User: The target is an AraC family ligand binding domain-containing protein from Bacillota.

Target sequence: MQNYIFSNDFYKNIDLMVYTSGHEKCEPSHSYGPVVRTSYMFHYIHSGKGIYKCRDKTWHLKAGDMFLMIPQERIYYEADQDDPWEYSWIGLKGLKAEETIGRSTIFEDLVVHLPETSRIPRSFLACRLEE

Starting antibody Fv, with heavy (HC) and light (LC) chains each numbered sequentially: VH: QVQLQESGPGLVKPSETLSLTCTVSGGSIKGGSLQWTWIRQSPGKGLEWIGHIKFTGNTYYNPSLKSRLTISIDTSKTQFSLKLSSVTAADTAIYYCVRIDPITDTAIWGQGTMVTVSS VL: DIQMTQSPSSLSASVGDRVTITCQASQDISLLFNWYQQKPGKAPKLLIYDATKLQTGVPSRFSGSGSGTDFTFTISSLQPEDIATYFCQHFNQDSQAFGGGTKVEIK

Co-folded model of the target and the binder:
């Protein structure tokens, strides 16, 4: 019911919508923001820690967590000073991306924990390996 | 409780370098989100952002001042500084140091220090 | 560079009046926009962040609205302690810009 964002079909669909992807092993306290973006961006945390702020809420995130940045919303994120995160991101565009993400629980929650690698979009895994 | 205090000469001759220090007390300078900011205020231009620095050393400068501007940070002394070279009367202003925190949506301002450039 | 055009430059109103100040950005800045209050001899004080959100401790008679390029600041019922100059500000991680200010006086 509300798990379709984490189904194999959802992961396959989100890969087809990807227009950009990347990976970074962040320096201590590496930050981004405050900014407002025009596209959807998922970040998956492979290791380490950091914080994500959106909607006047601040999350302390760790390996296995994934966070969503939504268009027209102010965001800020920052890698931990002592145990900085390593993450991969994917950027999504188009009406199909908006419809798929808008139906998912992550659109409202912004953060989800995905400890099982079989649920991680193939694009995230490919971005990590390109390093 | 974090407090910021500007210090430096109140009078600078034209063509010389304006140099100010902001001393931070009551807190750490090492928060990664913190933007250690210089803003000035003059009767002719109102409030003007000069630039800011993060404790990692990353700097962001107002393009109109960039060619004359250096902002630096000394984490061991809990201080950050401003140098503005080749000053003219247009640089006469009250100079503020400001800690901006995008995590808490707060800004902590120093008292401000008046700098006059007089020939 | 983004420029902020603020109006009026000054105004006079009676206690209890509704006061409106406007600010226009030279390009779309979304919600990356604040309002400041500055009383004589004091540093500016942040009143409203993200165009509409009141900072802790700010009275509810202050409000902000707008997004994109056109922003409005309102004092619903002017009080004597609201005599100040008000500034709009755009910001992002890379830069900031201020409006010219609006001096508010009591008739």
């Amino acid at each position: 019911m509300q798990n379709y964002i984490f189904s194999n079909d959802f992961y396959k669909n989100i890969d087809l919508m990807v227009y950009t992807s990347g990976h970074e092993k962040c320096e201590p306290s590496h930050s981004y923001g405050p900014v407002v973006r025009t596209s959807y961006m998922f970040h998956y945390i492979h290791s380490g820690k950091g914080i994500y702020k959106c909607r006047d809420k601040t999350w302390h995130l760790k390996a296995g967590d994934m966070f969503l940045m939504i268009p027209q919303e102010r965001i800020y994120y920052e890698a931990d000073q002592d145990d900085p995160w390593e993450y991969s991101w994917i950027g999504l565009k188009g009406l199909k991306a908006e419809e798929t993400i808008g139906r998912s629980t992550i659109f409202e929650d912004l953060v989800v924990h995905l400890p099982e690698t079989s649920r991680i979009p193939r694009s995230f895994l490919a971005c990590r390996l390109e390093e | 409780q974090v407090q910021l205090q500007e210090s430096g000469p109140g009078l600078v001759k034209p063509s010389e370098t304006l140099s100010l220090t902001c001393t931070v007390s009551g807190g750490s300078i090492k928060g990664g989100s913190l933007q250690w900011t210089w803003i000035r205020q003059s009767p002719g231009k109102g409030l003007e952002w000069i630039g800011h620095i993060k404790f990692t050393g990353n700097t962001y400068y107002n393009p109109s001042l960039k060619s004359r501007l250096t902002i630096s940070i000394d984490t061991s002394k809990t201080q950050f500084s401003l140098k503005l070279s080749s000053v003219t009367a247009a640089d006469t202003a009250i100079y503020y140091c400001v800690r901006i925190d995008p995590i808490t949506d707060t800004a902590i301002w120093g008292q401000g220090t008046m700098v006059t450039v007089s020939s | 560079d983004i420029q902020m055009t603020q109006s009026p430059s000054s105004l006079s109103a009676s206690v209890g009046d509704r006061v409106t100040i406007t600010c226009q950005a030279s390009q779309d800045i979304s919600l990356l926009f604040n309002w400041y209050q500055q009383k004589p001899g004091k540093a500016p004080k942040l009143l409203i962040y993200d165009a509409t959100k009141l900072q802790t401790g700010v009275p509810s008679r202050f409000s902000g609205s707008g997004s994109g390029t056109d922003f409005t600041f309102t004092i619903s019922s002017l009080q004597p302690e609201d005599i100040a100059t008000y500034f709009c500000q755009h910001f992002n991680q890379d830069s900031q810009a201020f409006g010219g200010g609006t001096k508010v006086e009591i008739k």

Advisor: All structures and effects here come from comparing computed models, and none is measured.

User: The first step is LC Q93Y. This CDR-L3 glutamine lies against target G33 and V35 and hydrogen-bonds to the backbone of G33 and P34. What happens?

Advisor: The mutant is predicted to bind far worse, and the model cannot place it reliably. A rigid aromatic ring probably cannot replace the slender amide that fits this loop.

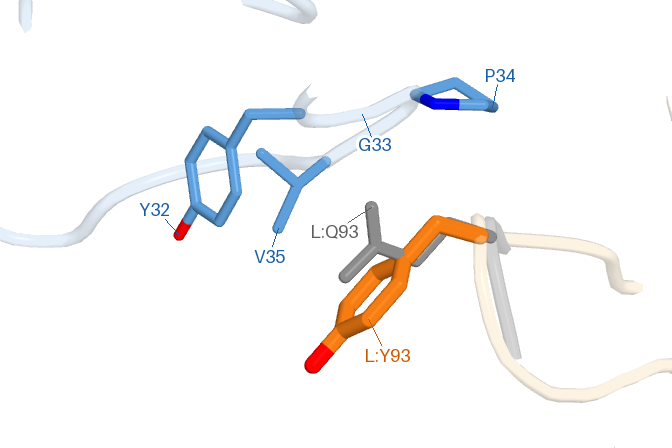
LC Q93Y by target Y32, G33, P34 and V35, with the old side chain gray, the new one orange and target residues blue. In every panel, a dashed line is a polar contact in that particular model; the text goes by what most predictions agree on, which may be fewer bonds.

User: What about HC G32A? The CDR-H1 glycine only grazes target Y76 and E78.

Advisor: This is expected to help, and it becomes the incumbent. The alanine meets target S29 and HC S33 gains a backbone hydrogen bond to target Y76, though HC F55 loses target Q81. The methyl may settle the loop against the target's strands.

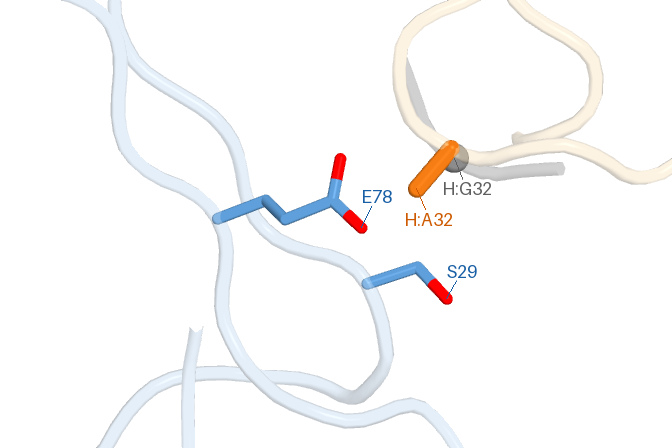
HC G32A with target S29 and E78.

User: And LC N92V, where the CDR-L3 asparagine hardly reaches target P34?

Advisor: The calculation strongly disfavors it and finds no dependable binding mode. So faint a contact does not explain that; perhaps the branched valine distorts the loop carrying LC Q93.

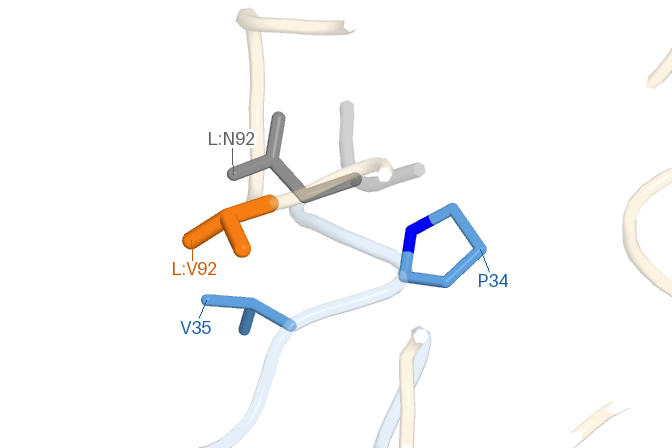
LC N92V with target P34 and V35.

User: How does LC Q93Y fare with HC G32A present? The glutamine still holds target G33, P34 and V35.

Advisor: Again it is expected to be a far weaker binder, with no trustworthy placement. The glutamine's fit seems to matter in both backgrounds.

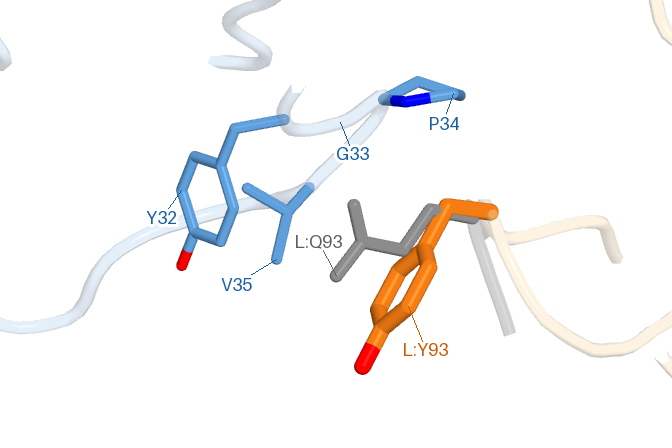
LC Q93Y with target Y32, G33, P34 and V35.

User: Next is LC S30A in CDR-L1. The serine rests on target V36 and hydrogen-bonds to target Q72.

Advisor: It is predicted to bind better and joins the incumbent. Alanine keeps the V36 contact without the hydrogen bond, and HC A32 now reaches target E78. The hydroxyl appears dispensable, and the gain may partly reflect a shift across the interface.

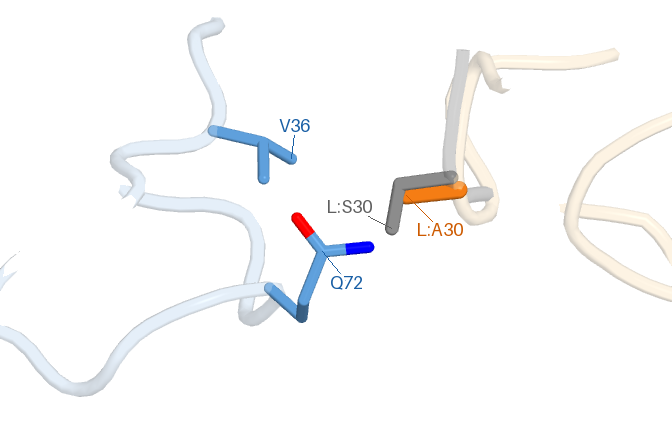
LC S30A with target V36 and Q72.

User: What does HC T56L do? This CDR-H2 threonine just brushes target S29.

Advisor: It is expected to hurt. Leucine sits against S29, but HC F55 loses that contact and LC L31 loses target R74. The larger side chain probably displaces its neighbor.

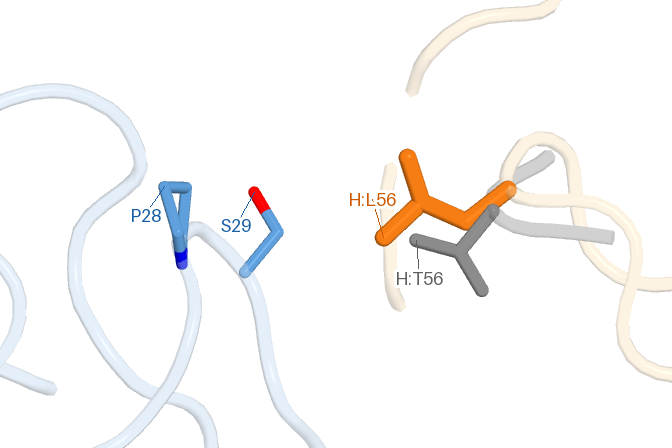
HC T56L with target P28 and S29.

User: Also in CDR-H2, HC K54H replaces a lysine that hydrogen-bonds to target S31.

Advisor: That is predicted to be very harmful. Histidine only skims target S29 and S31. HC I103 gains target K53, but HC A32, LC L31 and LC Q93 lose target E78, R74 and V35, respectively. The shorter ring likely lacks lysine's reach.

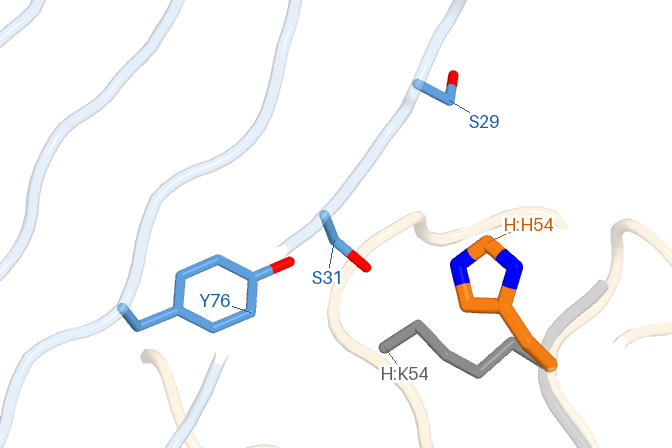
HC K54H with target S29, S31 and Y76.

User: And HC Q35F? The CDR-H1 glutamine makes only glancing contact with target G33 and P34.

Advisor: The calculation favors it, so it is carried forward. Phenylalanine lies against P34, and aromatic rings pair well with proline, which plausibly explains the gain. HC I103 also meets target K53 and LC D28 hydrogen-bonds to target Q72, while LC L31 and F91 lose target R74 and LC Q93 loses target V35.

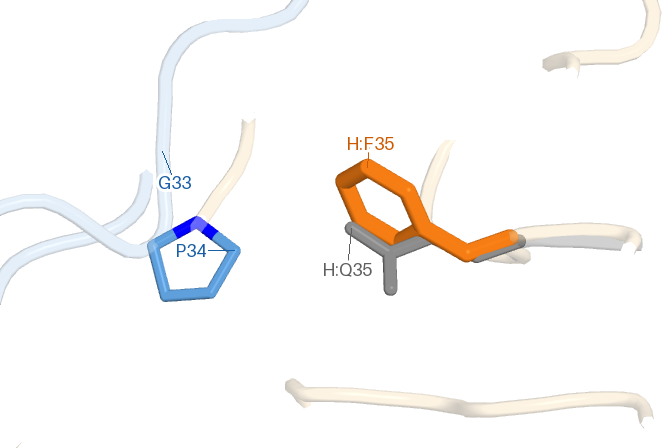
HC Q35F with target G33 and P34.

User: HC A32G restores the glycine. The alanine now touches target S29 and E78, with a backbone hydrogen bond to target Y76.

Advisor: Little change is predicted, and the incumbent keeps alanine. Glycine retains that bond and HC I103 gains target I51, but the bonds from HC S33 to target Y76 and LC D28 to target Q72 disappear. The methyl's earlier benefit seems to depend on the surrounding sequence.

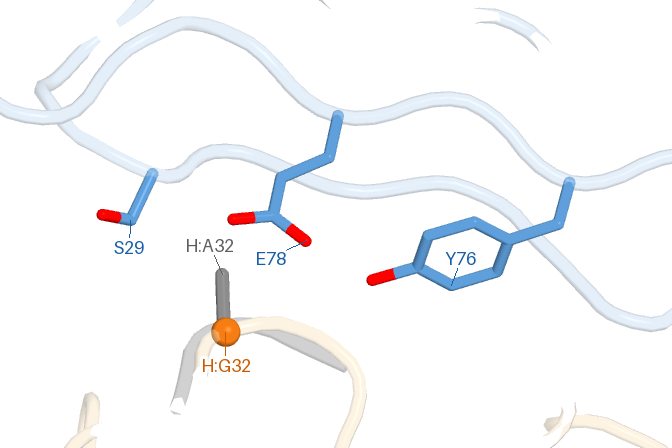
HC A32G with target S29, Y76 and E78.

User: What about LC Y49V, at a framework tyrosine that scarcely meets target D56?

Advisor: It is predicted to be harmless, with no gain to carry forward. Valine merely grazes target R74, so the ring apparently contributes little.

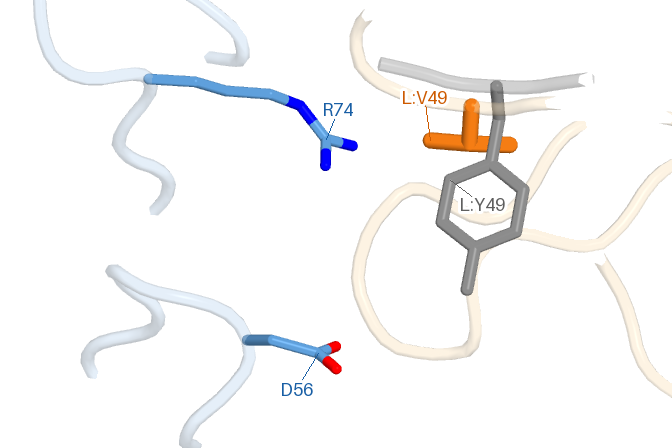
LC Y49V with target D56 and R74.

User: And LC Y49S, replacing the same tyrosine at the fringe of target D56?

Advisor: It is expected to bind about as well, and the incumbent stands. Serine makes no lasting target contact, and LC A30 loses its touch on target Q72. This position looks peripheral.

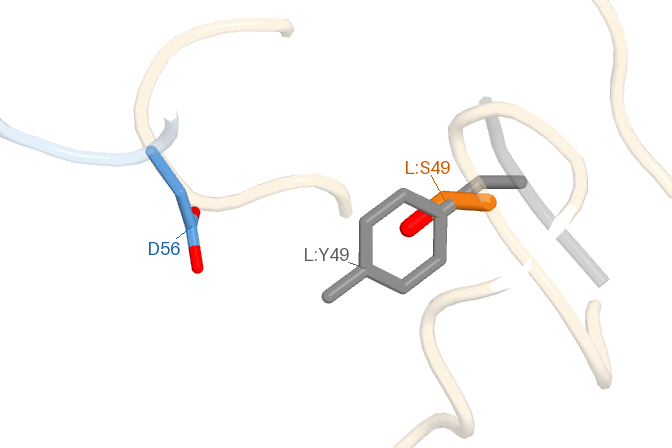
LC Y49S with target D56.

User: In CDR-H3, HC P102T replaces a proline that nestles against target P34 and Y76 and makes backbone hydrogen bonds to target K53 and R74.

Advisor: The calculation is indifferent, so proline stays. Threonine preserves those contacts and adds a hydrogen bond to R74, while LC Q93 regains target V35. The new bond may only repay the cost of burying a hydroxyl.

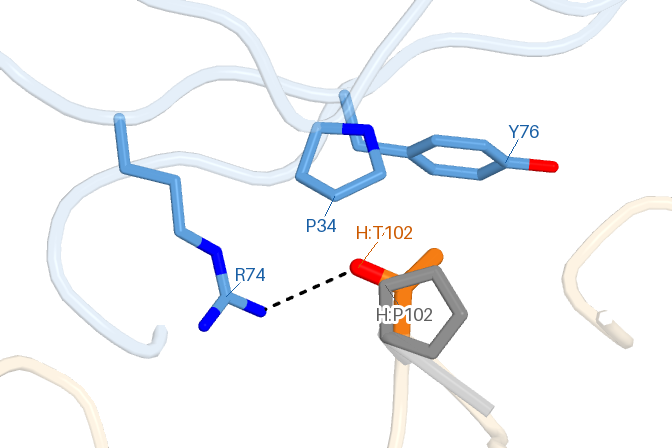
HC P102T with target P34, R74 and Y76.

User: Next door is HC I103M. The isoleucine leans on target K53 and Y76, with a backbone hydrogen bond to K53.

Advisor: This is expected neither to help nor to hurt, and it is not kept. Methionine maintains those interactions and also reaches target I51. Either hydrophobic side chain seems adequate.

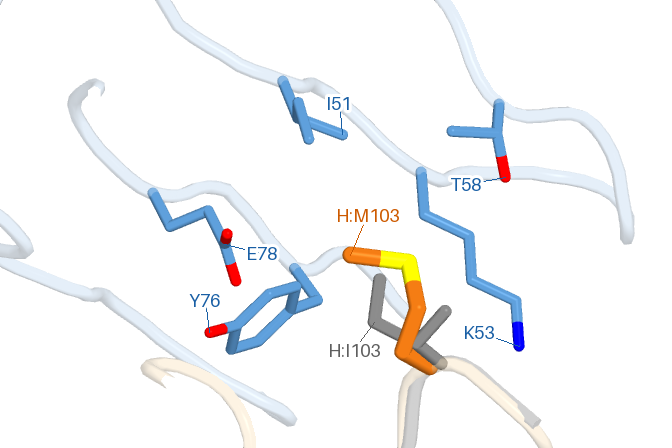
HC I103M with target I51, K53, T58, Y76 and E78.

User: What about HC S33L? This CDR-H1 serine sits against target Y76 and makes backbone hydrogen bonds to Y76 and E78.

Advisor: A much weaker binder is expected, and the model settles on no reliable complex. With the backbone so close to the target strand, there is probably no room for leucine.

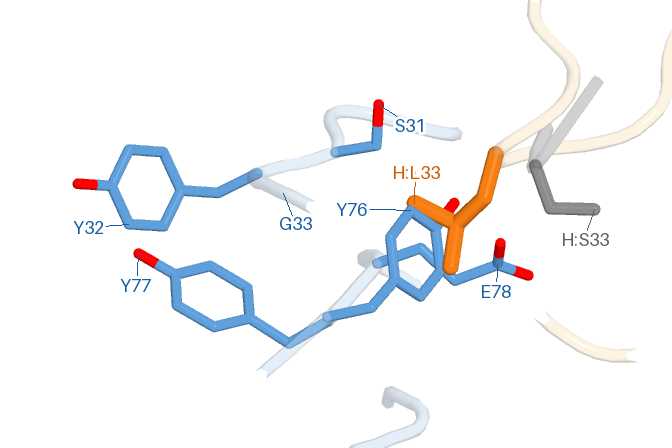
HC S33L laid onto the earlier design's pose, with target S31, Y32, G33, Y76, Y77 and E78.

User: And LC A30H, where the alanine touches target V36 and Q72?

Advisor: Predicted binding is essentially unchanged, so alanine remains. Histidine keeps V36 and hydrogen-bonds to Q72, while LC D28 loses its bond to Q72. One partner seems simply to replace another.

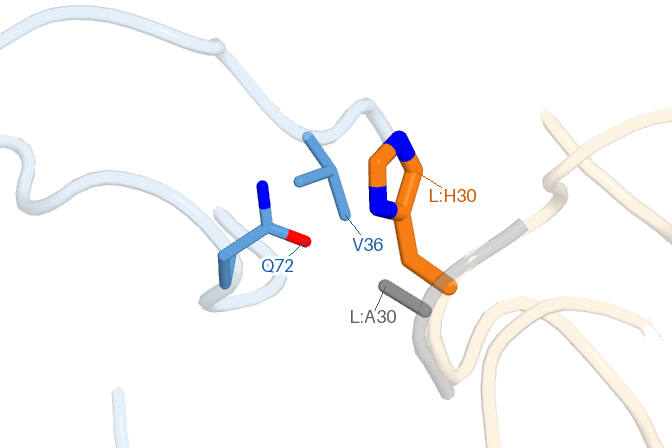
LC A30H with target V36 and Q72.

User: Which design is best overall, and what does this target want?

Advisor: The best is HC G32A+Q35F with LC S30A, predicted to bind far better than the start, with a confidently modelled interface.

Its sequence is: VH: QVQLQESGPGLVKPSETLSLTCTVSGGSIKGASLFWTWIRQSPGKGLEWIGHIKFTGNTYYNPSLKSRLTISIDTSKTQFSLKLSSVTAADTAIYYCVRIDPITDTAIWGQGTMVTVSS VL: DIQMTQSPSSLSASVGDRVTITCQASQDIALLFNWYQQKPGKAPKLLIYDATKLQTGVPSRFSGSGSGTDFTFTISSLQPEDIATYFCQHFNQDSQAFGGGTKVEIK

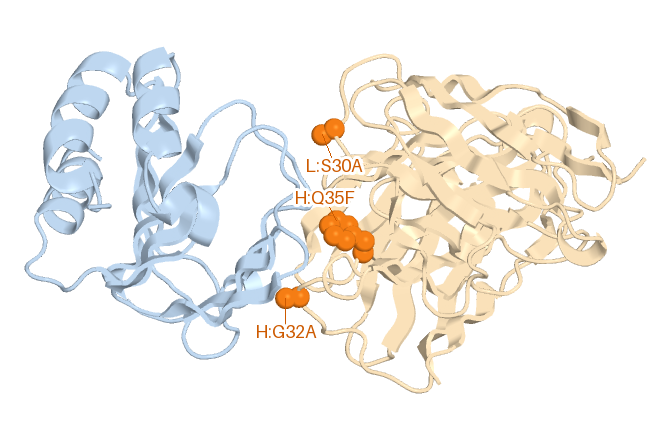
The final complex, with the target pale blue, the binder pale orange and side chains that differ from the start as orange spheres.

The predictions favor an aromatic ring at HC 35 against target P34, and glutamine at LC 93 bonding to the adjacent backbone. Along target Y76 and E78, they favor small residues at HC 32 and 33 that let the backbone approach. HC 102 takes proline or threonine, and HC 103 isoleucine or methionine, against target Y76. Beside target V36, LC 30 does better with alanine than serine, and histidine matches alanine. LC 49 is tolerant.

The modelled interface also has salt bridges from HC D105 to target K53 and R74, LC D50 to target R74, and LC K53 to target D56, although no step tests them.

The calculation disfavors tyrosine at LC 93, valine at LC 92, leucine at HC 33 or 56, and histidine in place of HC K54. Added bulk is favored where it meets the target's proline, but is best avoided where the binder already hugs the target backbone.